Designing a minibinder against dihydrofolate reductase

A phenylalanine in a helix of the target, dihydrofolate reductase from Hyphomicrobiales, lies amid the leucines and phenylalanines of a 67-residue minibinder. Around it, the site mixes nonpolar side chains with acidic ones. All structures here are generated by computer, and every effect on binding is predicted from them rather than measured.

Target sequence: MVSSGIDDVIYMFAMSLDGFIAREDGTFDWLDNFPPDDDYDFSGFMASLSGIVMGRATYDVVRREPEWAYAQYPCLVATSRPLDNLPENAEAMAGTPAEMLANLRARGAKGRIWLLGGGDFARQFMDAGMLDAIEIGTIPIILGSGIRAFGGKQADRWLDLAFAKPLANGAVHTQYRVRR

Starting binder sequence: MKKKKRKPSRLYYLFLQFGFGKDGDPEAKERFRRAFDAYRETDDDEEAVELYRELVRLMREAIERAR

The predicted pose of the binder on its target:
């Protein structure tokens, strides 16, 4: 039997039409004017998760917030550096994507895992065959520059469309399955 | 001098835009929007911390409701 969806490792994010997740300085001001109240249910996405994995650069960004938002999930930060003052429910390790996934599974993350970012880290999982899906909210804006959703140099990869849904606010919500 | 708005993380932008869905609690959504806007605009550090904690609480409640 082929499992689909319930234990995926998924790279999920919002991006501009031209492929950027943030401005060059990391800001998201372009979302300020985007209207809310659509059919997509991000709290439902979050509720479906059993664990979170992220690269060190992403951890450094999210750790600076006044409160750790991910305490309800086993989290794994990809780094060789020991982390002092680890936030609740977070661990750090160096290793391959397969080793990191095994670590999270052993900690009880038996369902869906959110690969929080960044794009280079997602590429590492994709190259290792450990990324199952890419889920994208495409926002109807052209930014022209910024931080790309997909980083690093890699061979071309074909994907299989799982679904595409236009939303009332003009975003398009898509999911693609990563071919192995 | 210019007053720089505070910047919550991208997670809270996603919650602002998409976080509650059509079945979400509209009062919780409005509370989140008010806290988000107030956090961005306040120049009071104590208020900013409390507003950020409220964003976290509302997010966690929305996730739990969706379970």
């Amino acid at each position: 039997m082929v499992s689909s969806g319930i234990d995926d490792v998924i790279y999920m994010f919002a991006m501009s039409l031209d492929g950027f997740i943030a401005r060059e300085d990391g800001t998201f001001d372009w979302l300020d004017n985007f209207p809310p109240d659509d059919d997509y249910d991000f709290s439902g996405f979050m509720a479906s998760l059993s664990g979170i994995v992220m690269g060190r650069a992403t951890y450094d960004v999210v750790r600076r917030e006044p409160e750790w938002a991910y305490a309800q999930y086993p989290c794994l930060v990809a780094t060789s550096r020991p982390l002092d003052n680890l936030p609740e429910n977070a661990e750090a390790m160096a290793g391959t994507p397969a080793e990191m996934l095994a670590n999270l599974r052993a900690r009880g993350a038996k369902g869906r895992i959110w690969l929080l970012g960044g794009g280079d880290f997602a590429r590492q999982f994709m190259d290792a065959g450990m990324l199952d899906a890419i889920e994208i909210g495409t926002i109807p804006i052209i930014l022209g520059s910024g931080i790309r959703a997909f980083g690093g140099k890699q061979a071309d990869r074909w994907l299989d469309l799982a679904f595409a849904k236009p939303l009332a606010n003009g975003a398009v919500h898509t999911q693609y399955r990563v071919r192995r | 001098m210019k007053k720089k708005k505070r910047k919550p993380s991208r997670l809270y932008y996603l919650f602002l835009q998409f976080g509650f869905g059509k079945d979400g609690d509209p009062e919780a959504k409005e509370r989140f929007r008010r806290a988000f806007d107030a956090y961005r605009e306040t120049d009071d550090d104590e208020e900013a911390v409390e507003l950020y904690r409220e964003l976290v609480r509302l997010m966690r409640e929305a996730i739990e409701r969706a379970r």

The binder's first helix meets target F28, L31, F42 and S43, while its third helix lies against the target loop running from E65 to Q72. Each mutant is compared with the baseline, the best design so far, which at first is the starting binder.

Problem: R10M replaces an arginine early in the binder's first helix with methionine. How does the mutant fare?

Solution: R10M is predicted to boost binding and joins the baseline. The arginine rests against target F28, whereas methionine also reaches target A14 and L31. A flexible, uncharged side chain probably suits this nonpolar cluster better. Elsewhere, binder K7 gains a salt bridge to target D25.

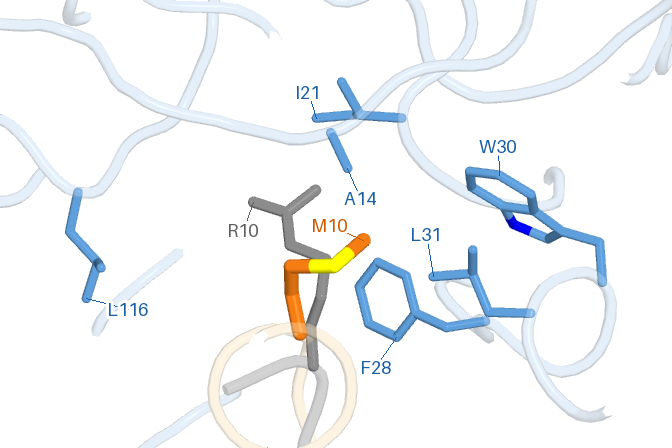
R10M is shown with the old side chain in gray, the new one in orange and target residues, including A14, F28 and L31, in blue. In every panel, a dashed line is a polar contact in that particular model; some don't hold up in repeat predictions, and the text doesn't count them.

Problem: What follows from K5L, which puts leucine in the binder's opening loop?

Solution: Predicted binding is about the same, so the baseline keeps K5. Neither residue holds a steady contact with the target, leaving the added hydrophobicity without a partner. Binder V56 picks up a contact with target A69, to no evident benefit.

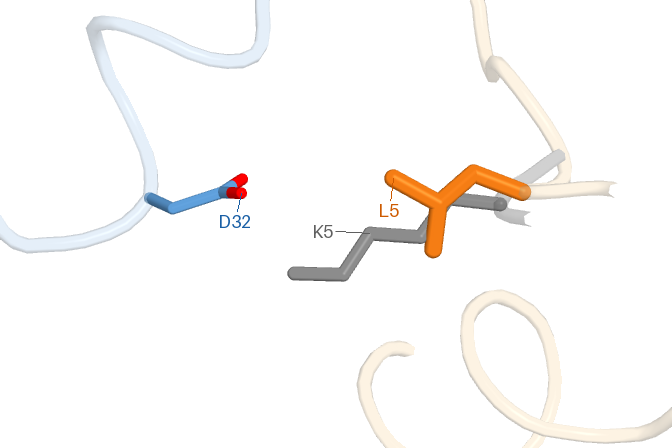
K5L is shown with target D32.

Problem: Q17N shortens an amide side chain in the binder's first helix. Does the length matter?

Solution: The mutant is predicted to bind much as before and is set aside. Glutamine hydrogen bonds to the backbone of target L31 and F34. Asparagine loses those bonds but still touches F34 and keeps the main-chain hydrogen bond with target D37, which may be enough here.

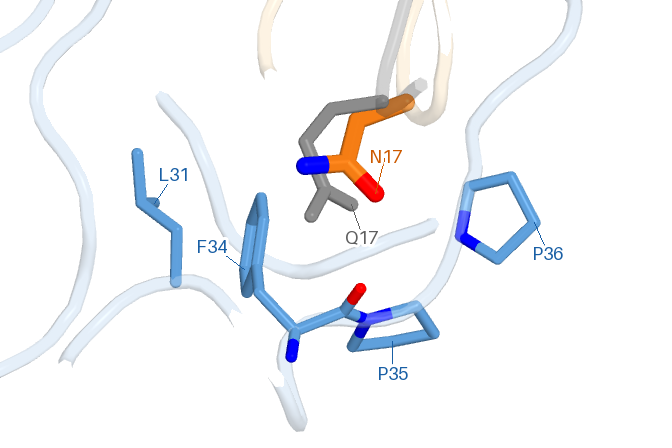
Q17N is shown with target L31, F34, P35 and P36.

Problem: A62S adds a hydroxyl to the binder's third helix. What is the effect?

Solution: No appreciable change in binding is predicted, and A62 stays. Alanine only grazes target S43, while serine hydrogen bonds to it. Binder R40 also gains close contact with target D32, and binder R53 loses its packing against target E67. The new hydrogen bond may do little more than replace one with water.

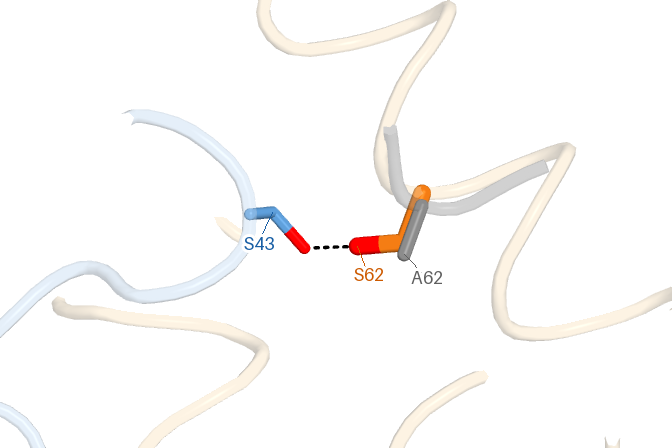
A62S is shown with target S43.

Problem: Q17K places a long, positively charged side chain in the binder's first helix. How does it compare?

Solution: This substitution is predicted to boost binding, and the baseline becomes R10M/Q17K. Lysine preserves glutamine's hydrogen bonds to the backbone of target L31, F34 and D37, and extends its packing from F34 to P36. Binder V56 also meets target A69. Since asparagine makes no difference, the gain plausibly comes from lysine's longer reach, or from its charge near backbone carbonyls in an acidic region.

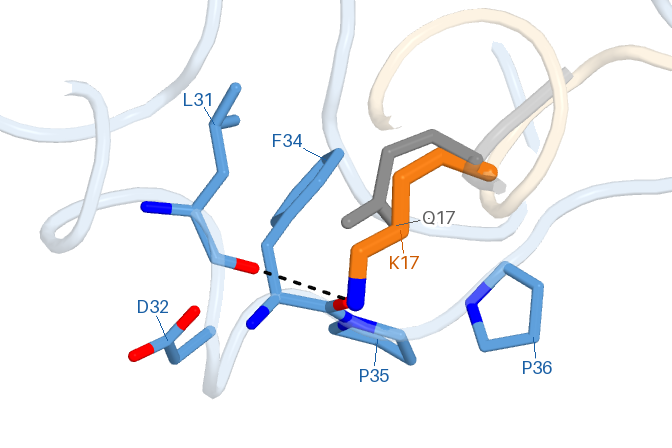
Q17K is shown with target L31, D32, F34, P35 and P36.

Problem: What happens when G19D gives the glycine at the end of the binder's first helix an acidic side chain?

Solution: G19D is predicted to diminish binding greatly, so glycine remains. Aspartate keeps a hydrogen bond from its backbone to target S43 but loses glycine's bond to the S43 main chain. Binder S9 loses its hydrogen bond to target E65, and binder Y13 and K17 lose packing against target D32 and P36, respectively. Glycine's small size probably permits a close approach that aspartate obstructs.

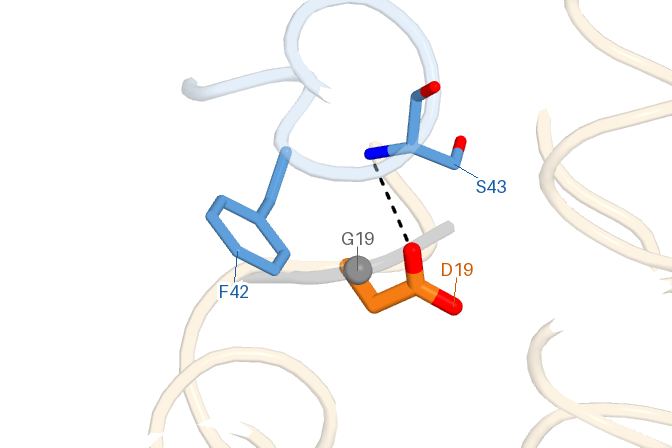
G19D is shown with target F42 and S43.

Problem: Y52H exchanges tyrosine for histidine in the binder's third helix. What does the smaller ring do?

Solution: A boost in binding is predicted, making R10M/Q17K/Y52H the baseline. Both rings lie against target E65, P66 and E67, but tyrosine hydrogen bonds to E65 and histidine to the backbone of E67. Target E65 now engages binder Y12 and the backbone of binder S9. Histidine may fit this loop better, though the contacts alone cannot say which change matters.

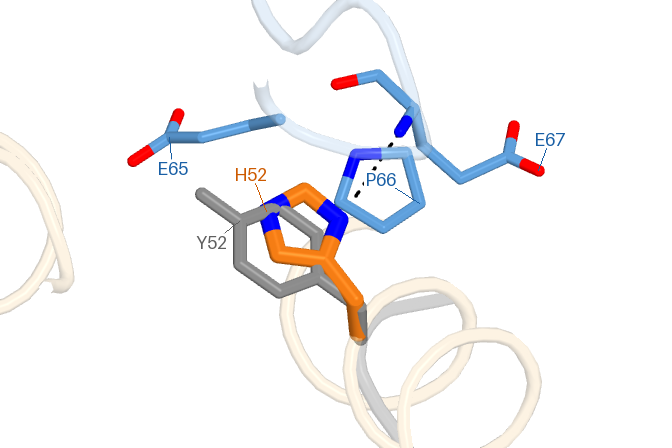
Y52H is shown with target E65, P66 and E67.

Problem: Y13R trades an aromatic ring in the binder's first helix for a positive charge. What is the result?

Solution: The trade is predicted to diminish binding sharply and is not kept. Tyrosine sits against target F28, L31 and D32 and hydrogen bonds to D32. Arginine still touches F28 and L31, bonds to the F28 backbone and forms a salt bridge with D32. However, binder M10 loses target A14 and L31, and binder Y12 loses its hydrogen bond to target E65. The ring seems to support neighboring packing that a salt bridge cannot replace.

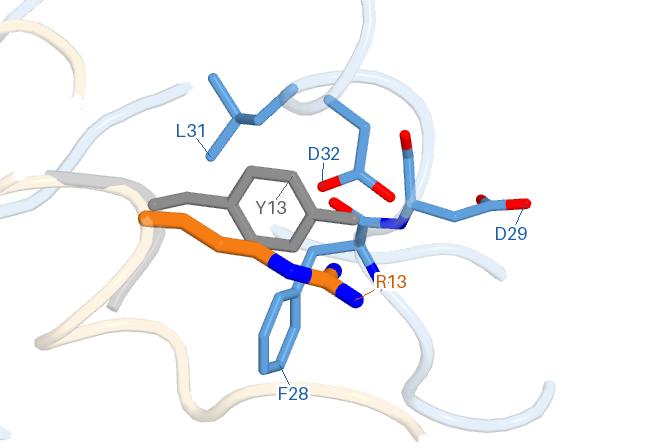
Y13R is shown with target F28, D29, L31 and D32.

Problem: How does the binder respond to Y12L, which replaces a first-helix tyrosine with leucine?

Solution: Modelled binding holds roughly steady, and the baseline is unchanged. Tyrosine leans on target E65 and hydrogen bonds to it, whereas leucine hardly reaches it. That interaction apparently contributes little.

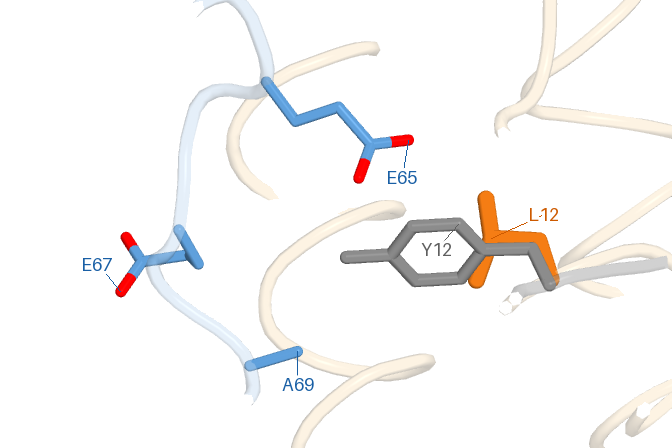
Y12L is shown with target E65, E67 and A69.

Problem: Y12F keeps the ring at the same binder position and removes only the hydroxyl. What happens?

Solution: Binding is again predicted to stay level, so Y12 is retained. Phenylalanine has no lasting target contact, and binder S9 loses its hydrogen bonds to target E65 while binder H52 gains one. Together with Y12L, this suggests that E65 can change partners at little cost.

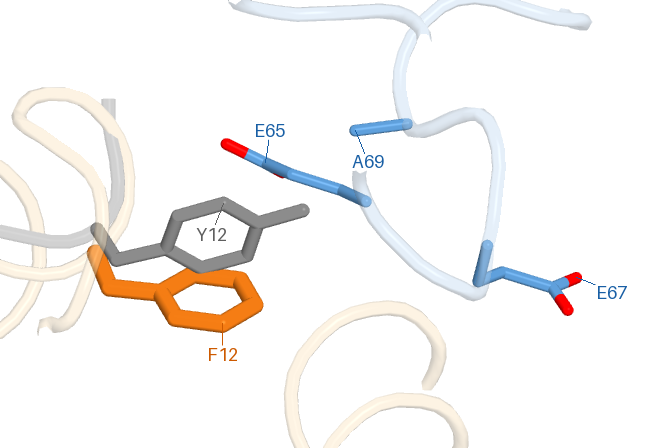
Y12F is shown with target E65, E67 and A69.

Problem: R60Q removes a positive charge from the binder's third helix. Does binding shift?

Solution: The prediction is essentially unchanged, and R60 stays. In the baseline, arginine only brushes target W68, A71 and Q72, and glutamine brushes Q72 alone, so there is probably little to lose. Binder V56 also slips away from target E67 without a clear penalty.

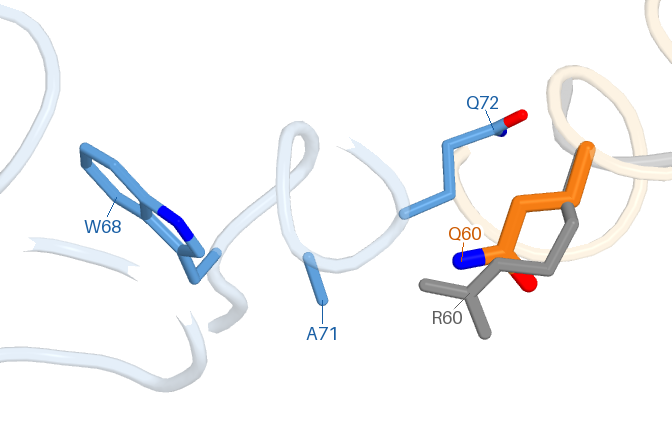
R60Q is shown with target W68, A71 and Q72.

Problem: What comes of reversing a charge in the binder's third helix with E64R?

Solution: The reversal is predicted to be neutral and is not carried forward. Glutamate makes only glancing contact with target Q72, and arginine finds no steady partner. The salt bridge between binder K7 and target D25 appears again, which suggests that it comes and goes with little consequence.

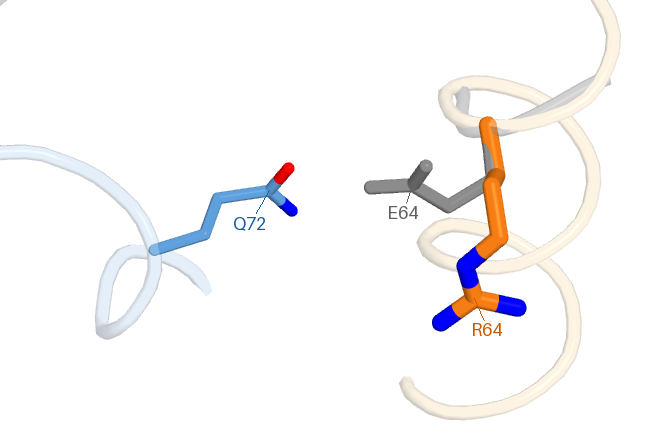
E64R is shown with target Q72.

Problem: R67Q changes the binder's C-terminal residue to glutamine. How does this mutant compare?

Solution: It is expected to bind about as well as the baseline, which keeps R67. Both side chains touch target A47, but only arginine hydrogen bonds to target Q72. A bond made from a potentially mobile chain end may be worth little.

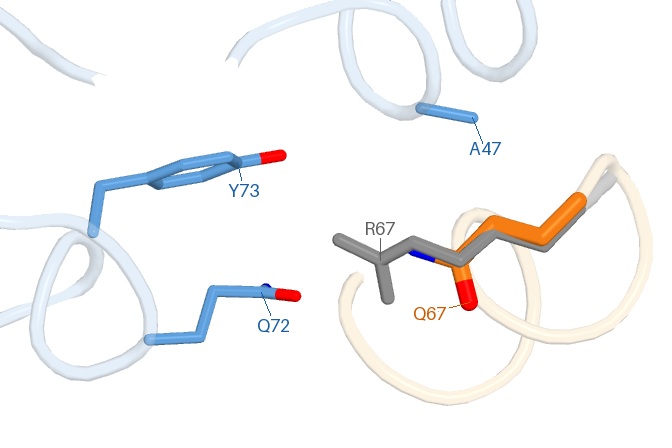
R67Q is shown with target A47, Q72 and Y73.

Problem: A62T introduces a branched, polar side chain into the binder's third helix. What does it change?

Solution: Computed binding scarcely moves, and alanine is retained. Threonine, like alanine, only skims target S43. With serine also neutral, this position appears tolerant of small side chains.

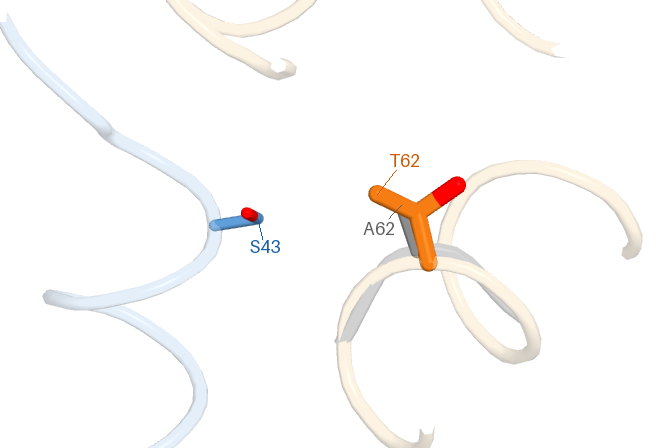
A62T is shown with target S43.

Problem: I63F puts an aromatic ring in place of a branched side chain in the binder's third helix. What is the outcome?

Solution: I63F is predicted to diminish binding, so isoleucine stays. Isoleucine nestles among target M46, A47 and Q72, while phenylalanine keeps M46 and exchanges the others for S43. Binder F15 then loses contact with target S43 and M46, and binder G19 loses its bond to the S43 main chain. The larger ring probably crowds the first helix, disturbing the same bond that G19D removes.

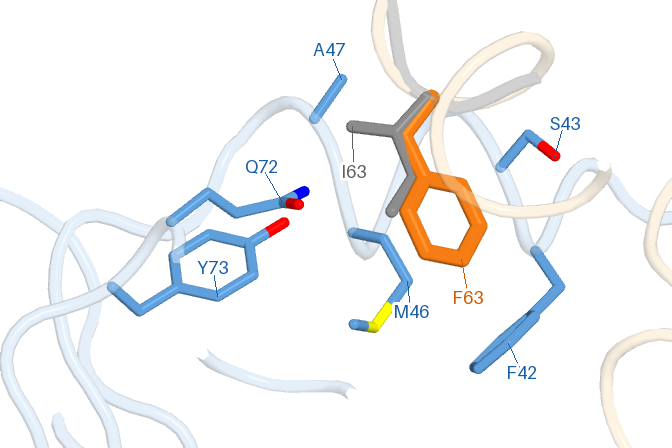
I63F is shown with target residues including S43, M46, A47 and Q72.

Problem: K4E reverses a charge in the binder's opening loop. How does the mutant fare?

Solution: Predicted binding is much the same, and the baseline keeps K4. Neither lysine nor glutamate engages the target steadily, which likely explains the indifference.

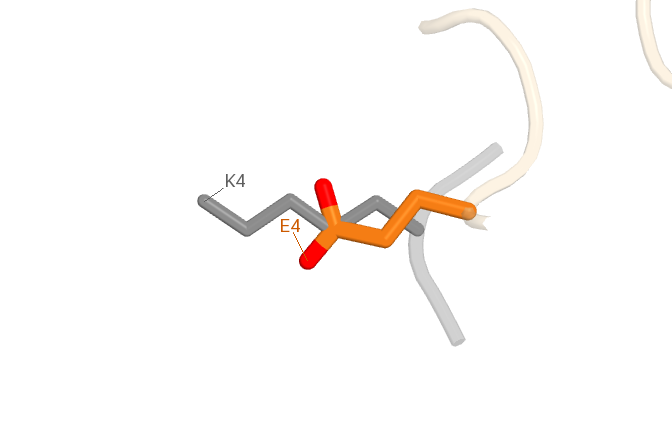
K4E is shown with no target residue near enough to be drawn.

The best design overall is R10M/Q17K/Y52H. Together, these substitutions are predicted to boost binding greatly over the starting binder, and the interface is modelled with confidence.

Final binder sequence: MKKKKRKPSMLYYLFLKFGFGKDGDPEAKERFRRAFDAYRETDDDEEAVELHRELVRLMREAIERAR

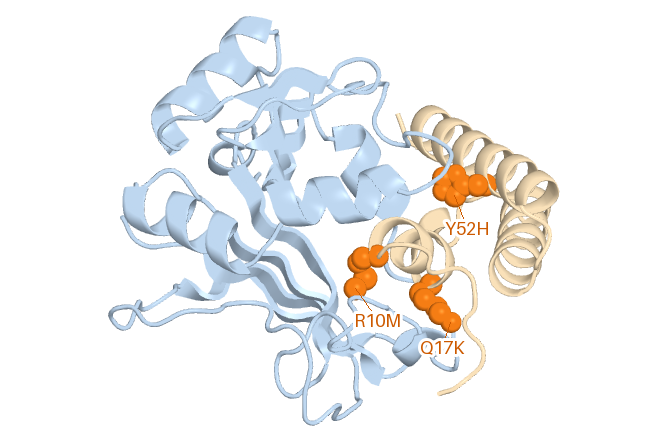
The final complex is shown with the target in pale blue, the binder in pale orange and the side chains of R10M/Q17K/Y52H as orange spheres.

Against this target, the predictions favor a first helix with a broad nonpolar face. Binder L11, L14, F15 and F18 gather around target F42, although none is varied here. Position 10 does better with a flexible hydrophobic side chain reaching target A14, F28 and L31, position 13 with tyrosine beside target F28 and D32, and position 17 with lysine along the target backbone near F34 and P36. In the third helix, the predictions favor histidine at 52 against target E65 to E67, and isoleucine at 63 against target M46 and A47.

The changes to avoid are arginine at binder position 13, despite its salt bridge, and added bulk that disturbs the backbone pairing with target S43, as with aspartate in place of G19 or phenylalanine at 63. The substitutions tried at binder positions 4, 5, 12, 60, 62, 64 and 67 leave predicted binding about level, so snug packing and backbone hydrogen bonds at the heart of the site appear to deserve more attention than charges or polar contacts at its rim.